# Mutating a minibinder against a Verrucomicrobiae PIN domain nuclease

The target was a PIN domain nuclease from Verrucomicrobiae.

Target sequence: MPFLLDTCAILFIAEGTTELSPETLRQIDAAPPGQVFVSAISLGELACLQDRGRITLTKHWRTWWDELLKFTGWICLPITDQVMAEAYSLPPPIHRDPADLSLIATARLERLTLVTTDRKILDYPHVATIS

Starting binder sequence: MDIEKLEKMNAEELKKEFKKLIEKAEKEGLESAGLAGHIYNILDNQFEKIKKIKDPKKRKEKLEELRRVILRHLKFLIRAYKKEMEEKKKKKKQ

Co-folded model of the target and the binder:
Amino acid sequence: MPFLLDTCAILFIAEGTTELSPETLRQIDAAPPGQVFVSAISLGELACLQDRGRITLTKHWRTWWDELLKFTGWICLPITDQVMAEAYSLPPPIHRDPADLSLIATARLERLTLVTTDRKILDYPHVATIS
Amino acid sequence: MDIEKLEKMNAEELKKEFKKLIEKAEKEGLESAGLAGHIYNILDNQFEKIKKIKDPKKRKEKLEELRRVILRHLKFLIRAYKKEMEEKKKKKKQ
Repeated sequence: MPFLLDTCAILFIAEGTTELSPETLRQIDAAPPGQVFVSAISLGELACLQDRGRITLTKHWRTWWDELLKFTGWICLPITDQVMAEAYSLPPPIHRDPADLSLIATARLERLTLVTTDRKILDYPHVATIS
Repeated sequence: MDIEKLEKMNAEELKKEFKKLIEKAEKEGLESAGLAGHIYNILDNQFEKIKKIKDPKKRKEKLEELRRVILRHLKFLIRAYKKEMEEKKKKKKQ
């Protein structure tokens, strides 16, 4: 089962916190290398959050991100025009947050299960999710 | 390192193995050492807090949660260490 991590899930796993359920963490841990994905939109979100002082990373987000991918073996997916077209063609009910739309669209197009703790995303019926 | 042996270790033993591998990665100048070192400090602080929990059942539960986190990151580091050492070896041959 391939996974897409939302931005918060990336931080939860990278920082070793336990906001994700033990079952979800066990499934992610059992996934083969190359079956756990992140989106370039999360890089942008982390950059924005660090610049605004909303998160603390040990290094600048650009270096932190590269080290994270090497450390975990996670695969970063690009934001394509297909992703953006899908994001703004999603069936109702619709999120307004562009980053969430991009993540949902990426998961749909790549047939990934989106790992998230966001109730609005979990309640969205047109994307596979776990928490 | 033998993954089956790691699965049997408690949180304290895994924490020691994690620190040993971080130190090894630092000596080799590997990029993964920095992120792994940061997470080690977080997990070490959590370990010390858990030891102070009075309720034995809650303490045991929290230690098992921590054990799983330490094991996950140790597995990340083992994989990253092997990959970075292979890349380092290839660069020497060029």

All structures and effects on binding described here were computed predictions, not measurements.

## Trial 1. S32M

With S32M, the binder was predicted to bind the target far less avidly than the starting design, which remained the baseline. Ser32, in the binder's third helix, had only grazed target Phe71, and with methionine there the complex could not be modelled reliably. A long side chain may have been hard to accommodate at this position.

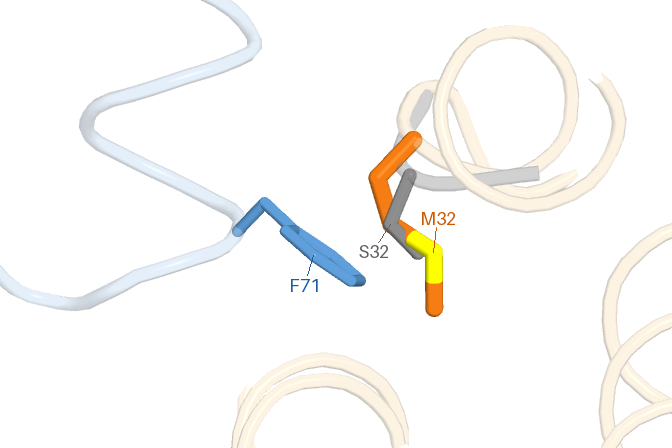
S32M beside target Phe71, with the old side chain in gray, the new one in orange and target residues in blue. Dashes in these pictures mark polar contacts in a single prediction; the description keeps to bonds found in a majority of the models.

## Trial 2. R72K

Introducing R72K into the baseline greatly loosened its predicted grip, and the mutation was dropped. Binder Arg72, in helix 4, had rested against target Leu25 and Asp29 and formed a salt bridge with the latter. Lysine kept the charge, yet gave no dependable binding pose. This suggested that arginine's reach or its broad guanidinium group mattered.

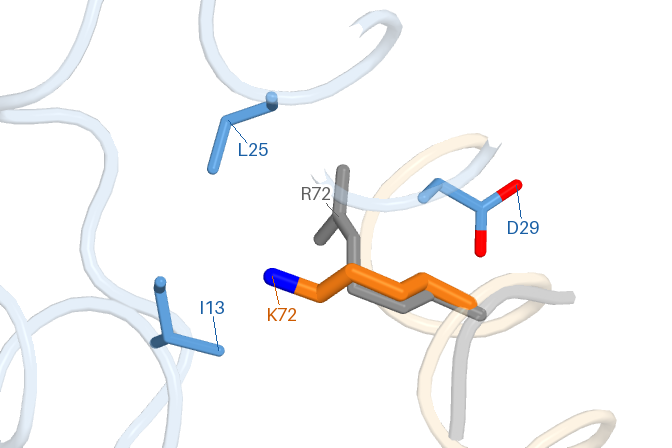
R72K with target Ile13, Leu25 and Asp29.

## Trial 3. L43F

For the L43F variant, the interface was predicted to bind about as before, so the baseline stood. Neither leucine nor phenylalanine at this helix 3 position touched the target consistently. Elsewhere, binder Arg79 gained contact with target Gly73 and binder Ala36 lost contact with target Phe71, with no evident net effect.

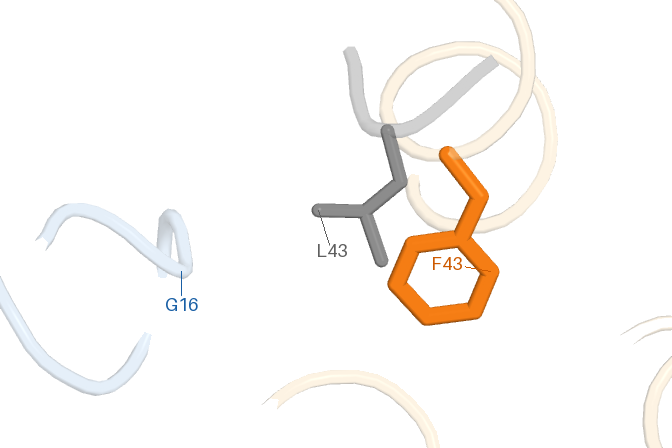
L43F with target Gly16.

## Trial 4. H73Y

The predicted affinity of the H73Y variant came out far behind the baseline, and it was rejected. Binder His73, in helix 4, had hydrogen-bonded to the backbone of target Ile13. Tyrosine kept that bond, added others to the backbone of Ala14 and Gly16, and lay against Ile13, Gly16 and Phe71. However, binder Val69 lost target Gly16, and binder Phe76 lost target Ile13. The larger ring may have made its contacts at its neighbors' expense.

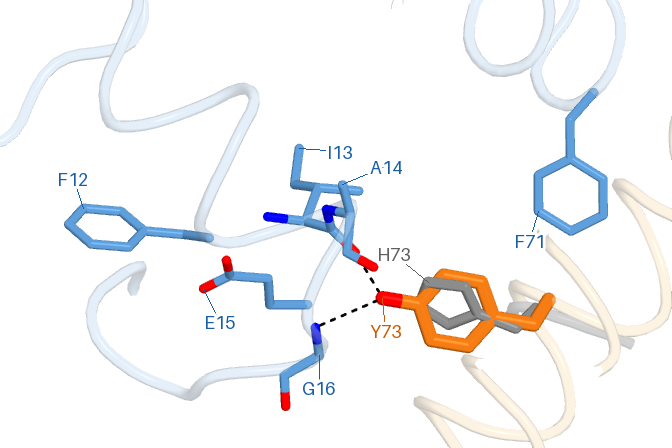
H73Y with target Ile13, Ala14, Gly16 and Phe71.

## Trial 5. H38V

For the binder carrying H38V, association was computed to be less favorable than for the baseline, which was retained. Valine touched target Thr58 from helix 3, as histidine had, and binder Leu35 gained contact with target Glu67. These contacts did not explain the decline, although a nonpolar side chain may have been a poor partner for the threonine hydroxyl.

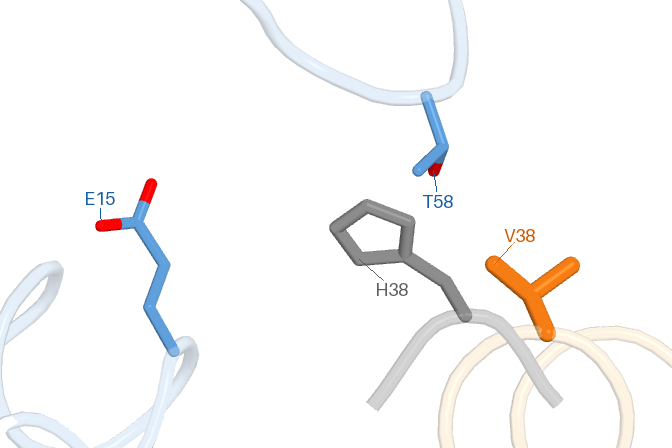
H38V with target Glu15 and Thr58.

## Trial 6. L77V

With L77V, the binder was expected to hold the target much more weakly, and leucine was kept. Binder Leu77, in helix 4, had leaned on the ring of target Phe71, whereas the valine variant could not be placed on the target with confidence. Valine is shorter and less suited to helices, and either property could have undermined this hydrophobic contact.

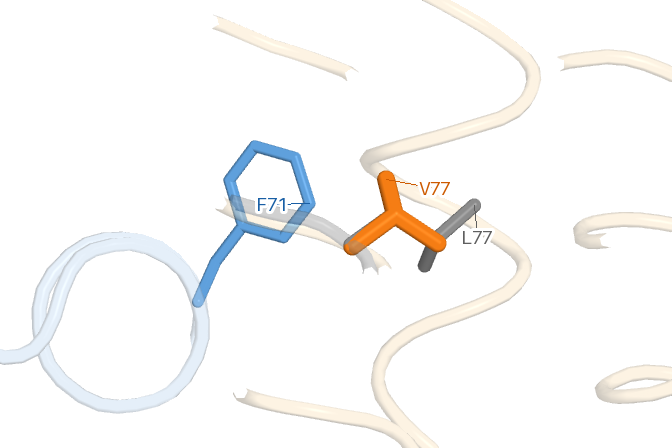
L77V beside target Phe71.

## Trial 7. H73Q

Placing H73Q in the baseline loosened its modelled grip, so it was not adopted. Glutamine preserved the hydrogen bond from this helix 4 position to the backbone of target Ile13, leaving the decline unexplained by contacts. Together with the tyrosine result, this suggested that histidine's compact ring mattered as well as its hydrogen bond.

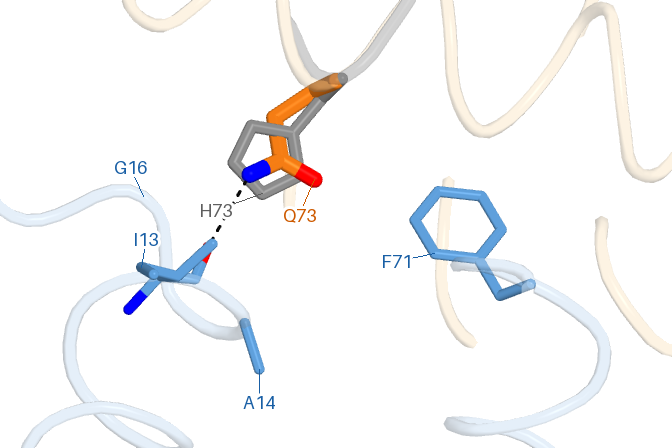
H73Q with target Ile13, Ala14, Gly16 and Phe71.

## Trial 8. F76W

The F76W interface was predicted to bind worse, and the baseline was unchanged. Binder Phe76, in helix 4, had sat against target Ile13, Phe71 and Thr72. Tryptophan retained these contacts and also reached target Trp74. The added contact brought no net benefit, perhaps because the bulky indole fitted the site awkwardly.

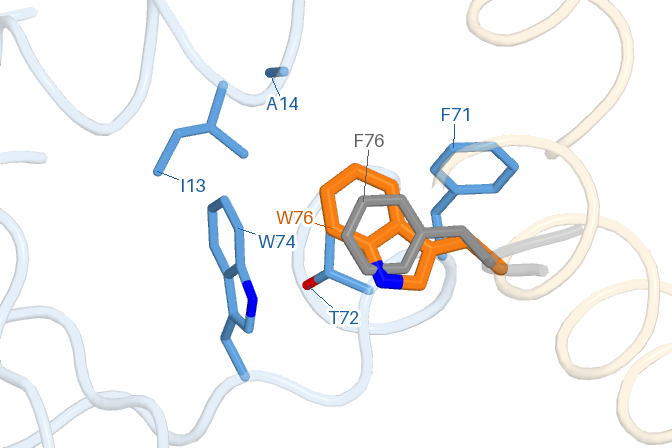
F76W with target Ile13, Phe71, Thr72 and Trp74.

## Trial 9. L35F

The predicted affinity of the L35F variant came out ahead, and it became the baseline. Binder Leu35, in helix 3, had contacted target Leu68 and Phe71. Phenylalanine kept both and extended to Trp64 and Glu67 on the same target helix. Its broad ring probably covered this largely hydrophobic surface more completely.

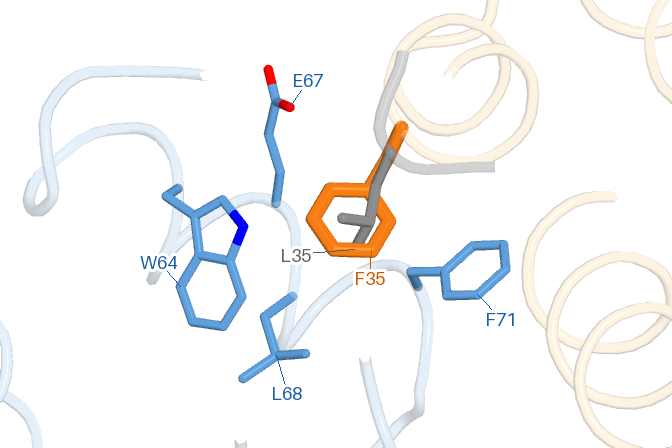
L35F with target Trp64, Glu67, Leu68 and Phe71.

## Trial 10. F76I

For the binder carrying F76I, predicted association was strongly disfavored relative to the new baseline, and the mutation was discarded. Binder Phe76 now bridged target Phe71, Thr72 and Trp74, but isoleucine left the binding pose uncertain. A shorter side chain, branched close to the backbone, may have been unable to span this patch.

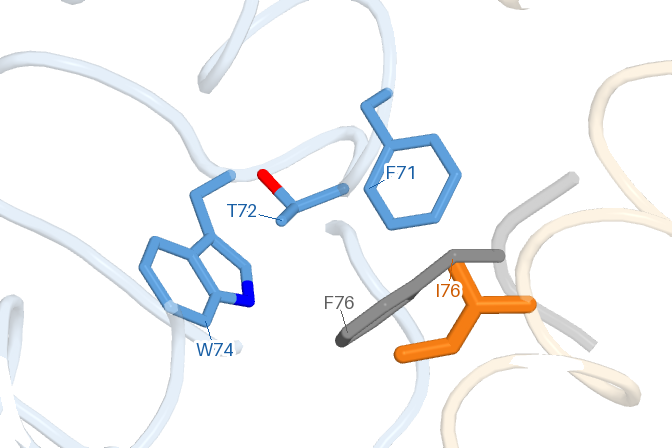
F76I with target Phe71, Thr72 and Trp74.

## Trial 11. I53E

With I53E, the binder was expected to bind much as before, and the mutation was not carried forward. Position 53 lay in a binder loop, where neither residue made lasting contact with the target. The new charge was presumably too remote to matter.

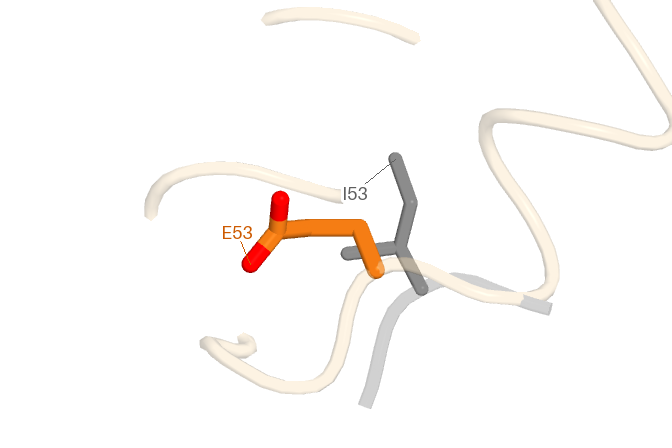
I53E, with no target residue close enough to be drawn.

## Trial 12. S32I

Adding S32I improved the predicted grip, giving a new baseline of S32I+L35F. Where binder Ser32 had merely brushed target Phe71 from helix 3, isoleucine settled against target Lys70, although binder Ala36 lost its contact with Phe71. Isoleucine may have met the aliphatic part of the lysine. The contrast with methionine suggested a preference for compact hydrophobic bulk, though methionine had been tried without L35F.

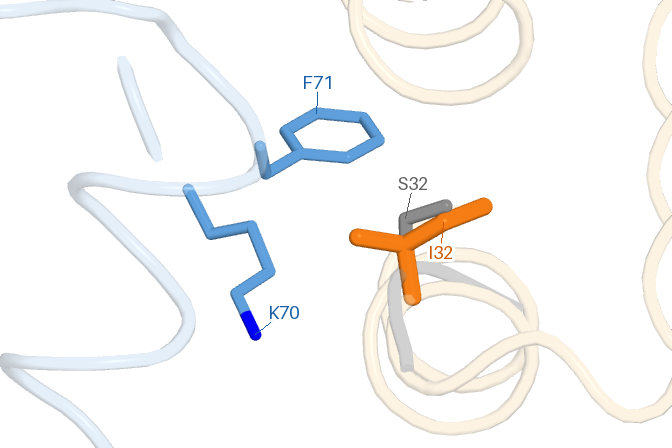
S32I with target Lys70 and Phe71.

## Trial 13. A80L

For the A80L variant, the interface was computed to bind far worse, so alanine stayed. Binder Ala80, in helix 4, had touched target Phe71, and leucine yielded no trustworthy model of the complex. The helix probably approached the target too closely here to admit the larger side chain.

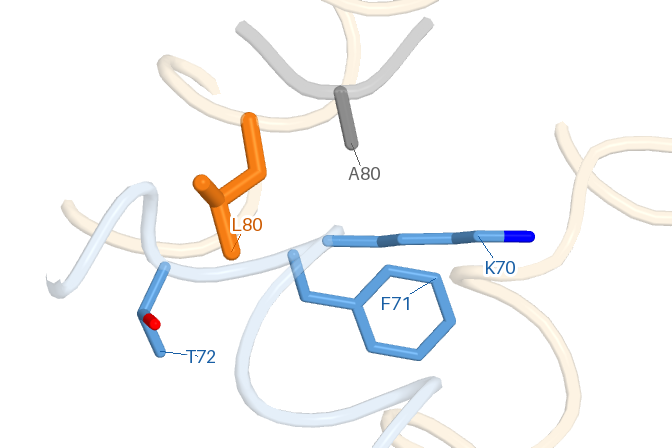
A80L with target Lys70, Phe71 and Thr72.

## Trial 14. F76L

The modelled affinity of the F76L variant fell well behind the baseline, and it was set aside. Leucine at this helix 4 position still met target Phe71 and Thr72 but no longer reached Trp74, and binder His73 also lost contact with Phe71. As with isoleucine, hydrophobicity seemed insufficient without the appropriate length and shape.

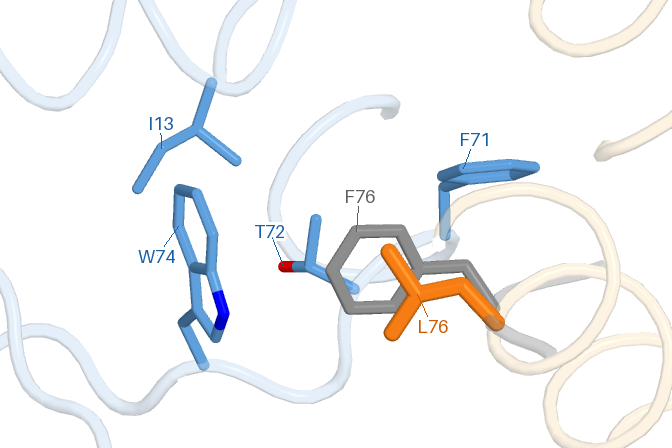
F76L with target Ile13, Phe71, Thr72 and Trp74.

## Trial 15. R72I

For the binder carrying R72I, predicted association was disfavored, and arginine was retained in helix 4. Isoleucine still touched target Leu25 and Asp29 but could not form the salt bridge. Binder Arg68 paired with Asp29 instead, while binder Glu7 brought a like charge near it, and binder Ile42 met target Glu15.

Binder Ile32 and Ala80 lost their contacts with target Lys70 and Phe71, respectively, and binder His73 lost a hydrogen bond to the backbone of target Ala14. The interface appeared to have shifted, with the substitute salt bridge compensating only in part.

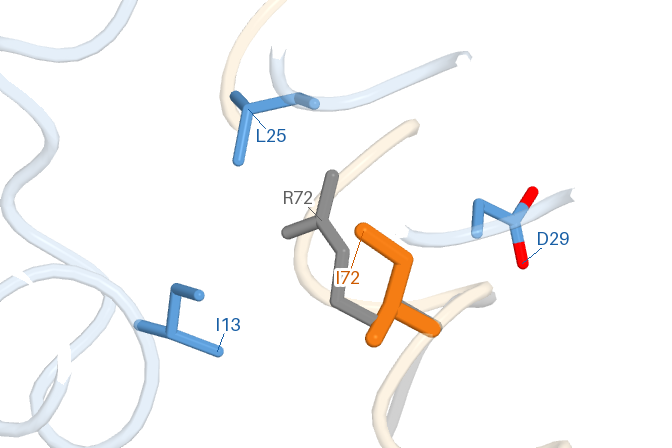
R72I with target Ile13, Leu25 and Asp29.

## Trial 16. H38D

With H38D, the binder was predicted to bind more avidly, and the baseline became S32I+L35F+H38D. Binder His38, in helix 3, had simply rested against target Thr58. Aspartate maintained that contact, hydrogen-bonded to Thr58 and formed a salt bridge with neighboring Lys59. A carboxylate probably suited this polar target loop by complementing both a hydroxyl and a positive charge, which valine could not do.

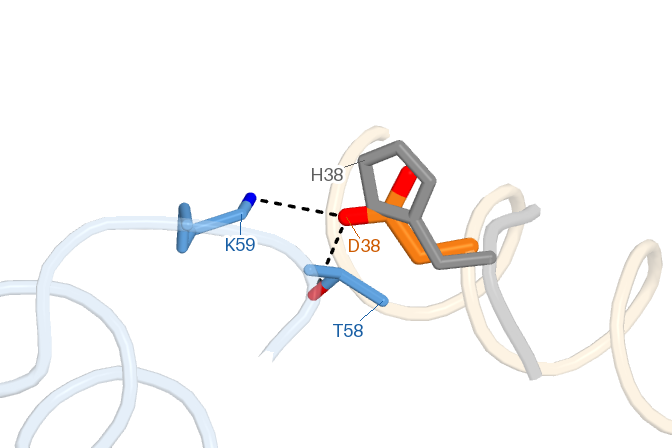
H38D with target Thr58 and Lys59.

## Trial 17. F76M

Introducing F76M left the predicted grip essentially unchanged, and the baseline kept phenylalanine. Methionine reached from helix 4 to the same target residues, Phe71, Thr72 and Trp74. An aromatic ring therefore seemed dispensable, provided the side chain was long enough without being as bulky as tryptophan.

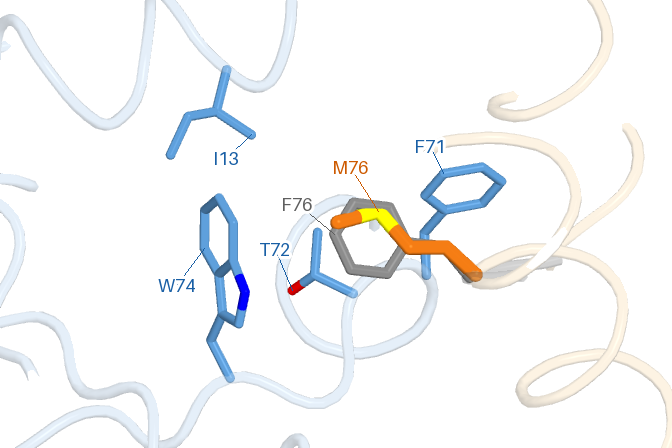
F76M with target Ile13, Phe71, Thr72 and Trp74.

## The resulting design and the target's preferences

The best design carried S32I+L35F+H38D. It was predicted to bind far better than the starting design, and its interface was modelled with confidence.

Final binder sequence: MDIEKLEKMNAEELKKEFKKLIEKAEKEGLEIAGFAGDIYNILDNQFEKIKKIKDPKKRKEKLEELRRVILRHLKFLIRAYKKEMEEKKKKKKQ

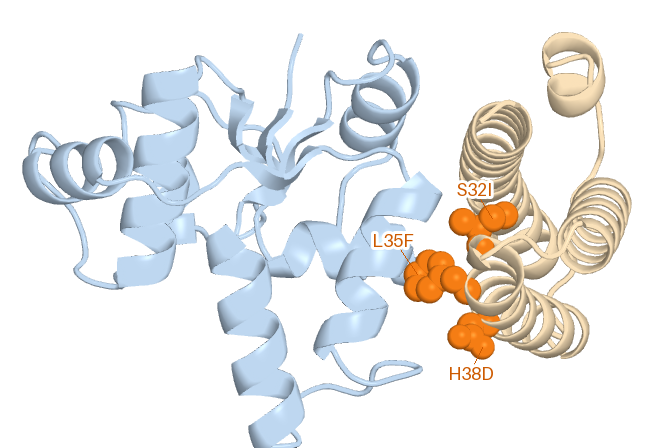
The whole final complex, with the target in pale blue, the binder in pale orange and the side chains changed by S32I+L35F+H38D as orange spheres.

The predictions favored an interface from helices 3 and 4 centered on target Phe71, which was surrounded by binder Phe35, Ile39, His73, Phe76, Leu77 and Ala80. They favored a broad aromatic ring at binder position 35, phenylalanine or methionine at 76, leucine at 77 and a small side chain at 80. Isoleucine was preferred at 32, although its contact with target Lys70 did not persist in the final model.

Around this core, the predictions favored specific polar partners: binder Asp38 for target Thr58 and Lys59, Arg72 for target Asp29, and His73 for the backbone of target Ile13 and Ala14. Binder Glu31 also paired with target Lys70, Gln46 hydrogen-bonded to the backbone of target Glu15, and Val69 touched target Gly16, but these positions were not varied.

The predictions argued against methionine at binder position 32, valine at 38 or 77, leucine at 80, and isoleucine, leucine or tryptophan at 76. They also disfavored the replacements tried for Arg72 and His73, even those that preserved a charge or a hydrogen bond. Overall, they favored side chains matched in shape and chemistry to each site over those that merely added contacts.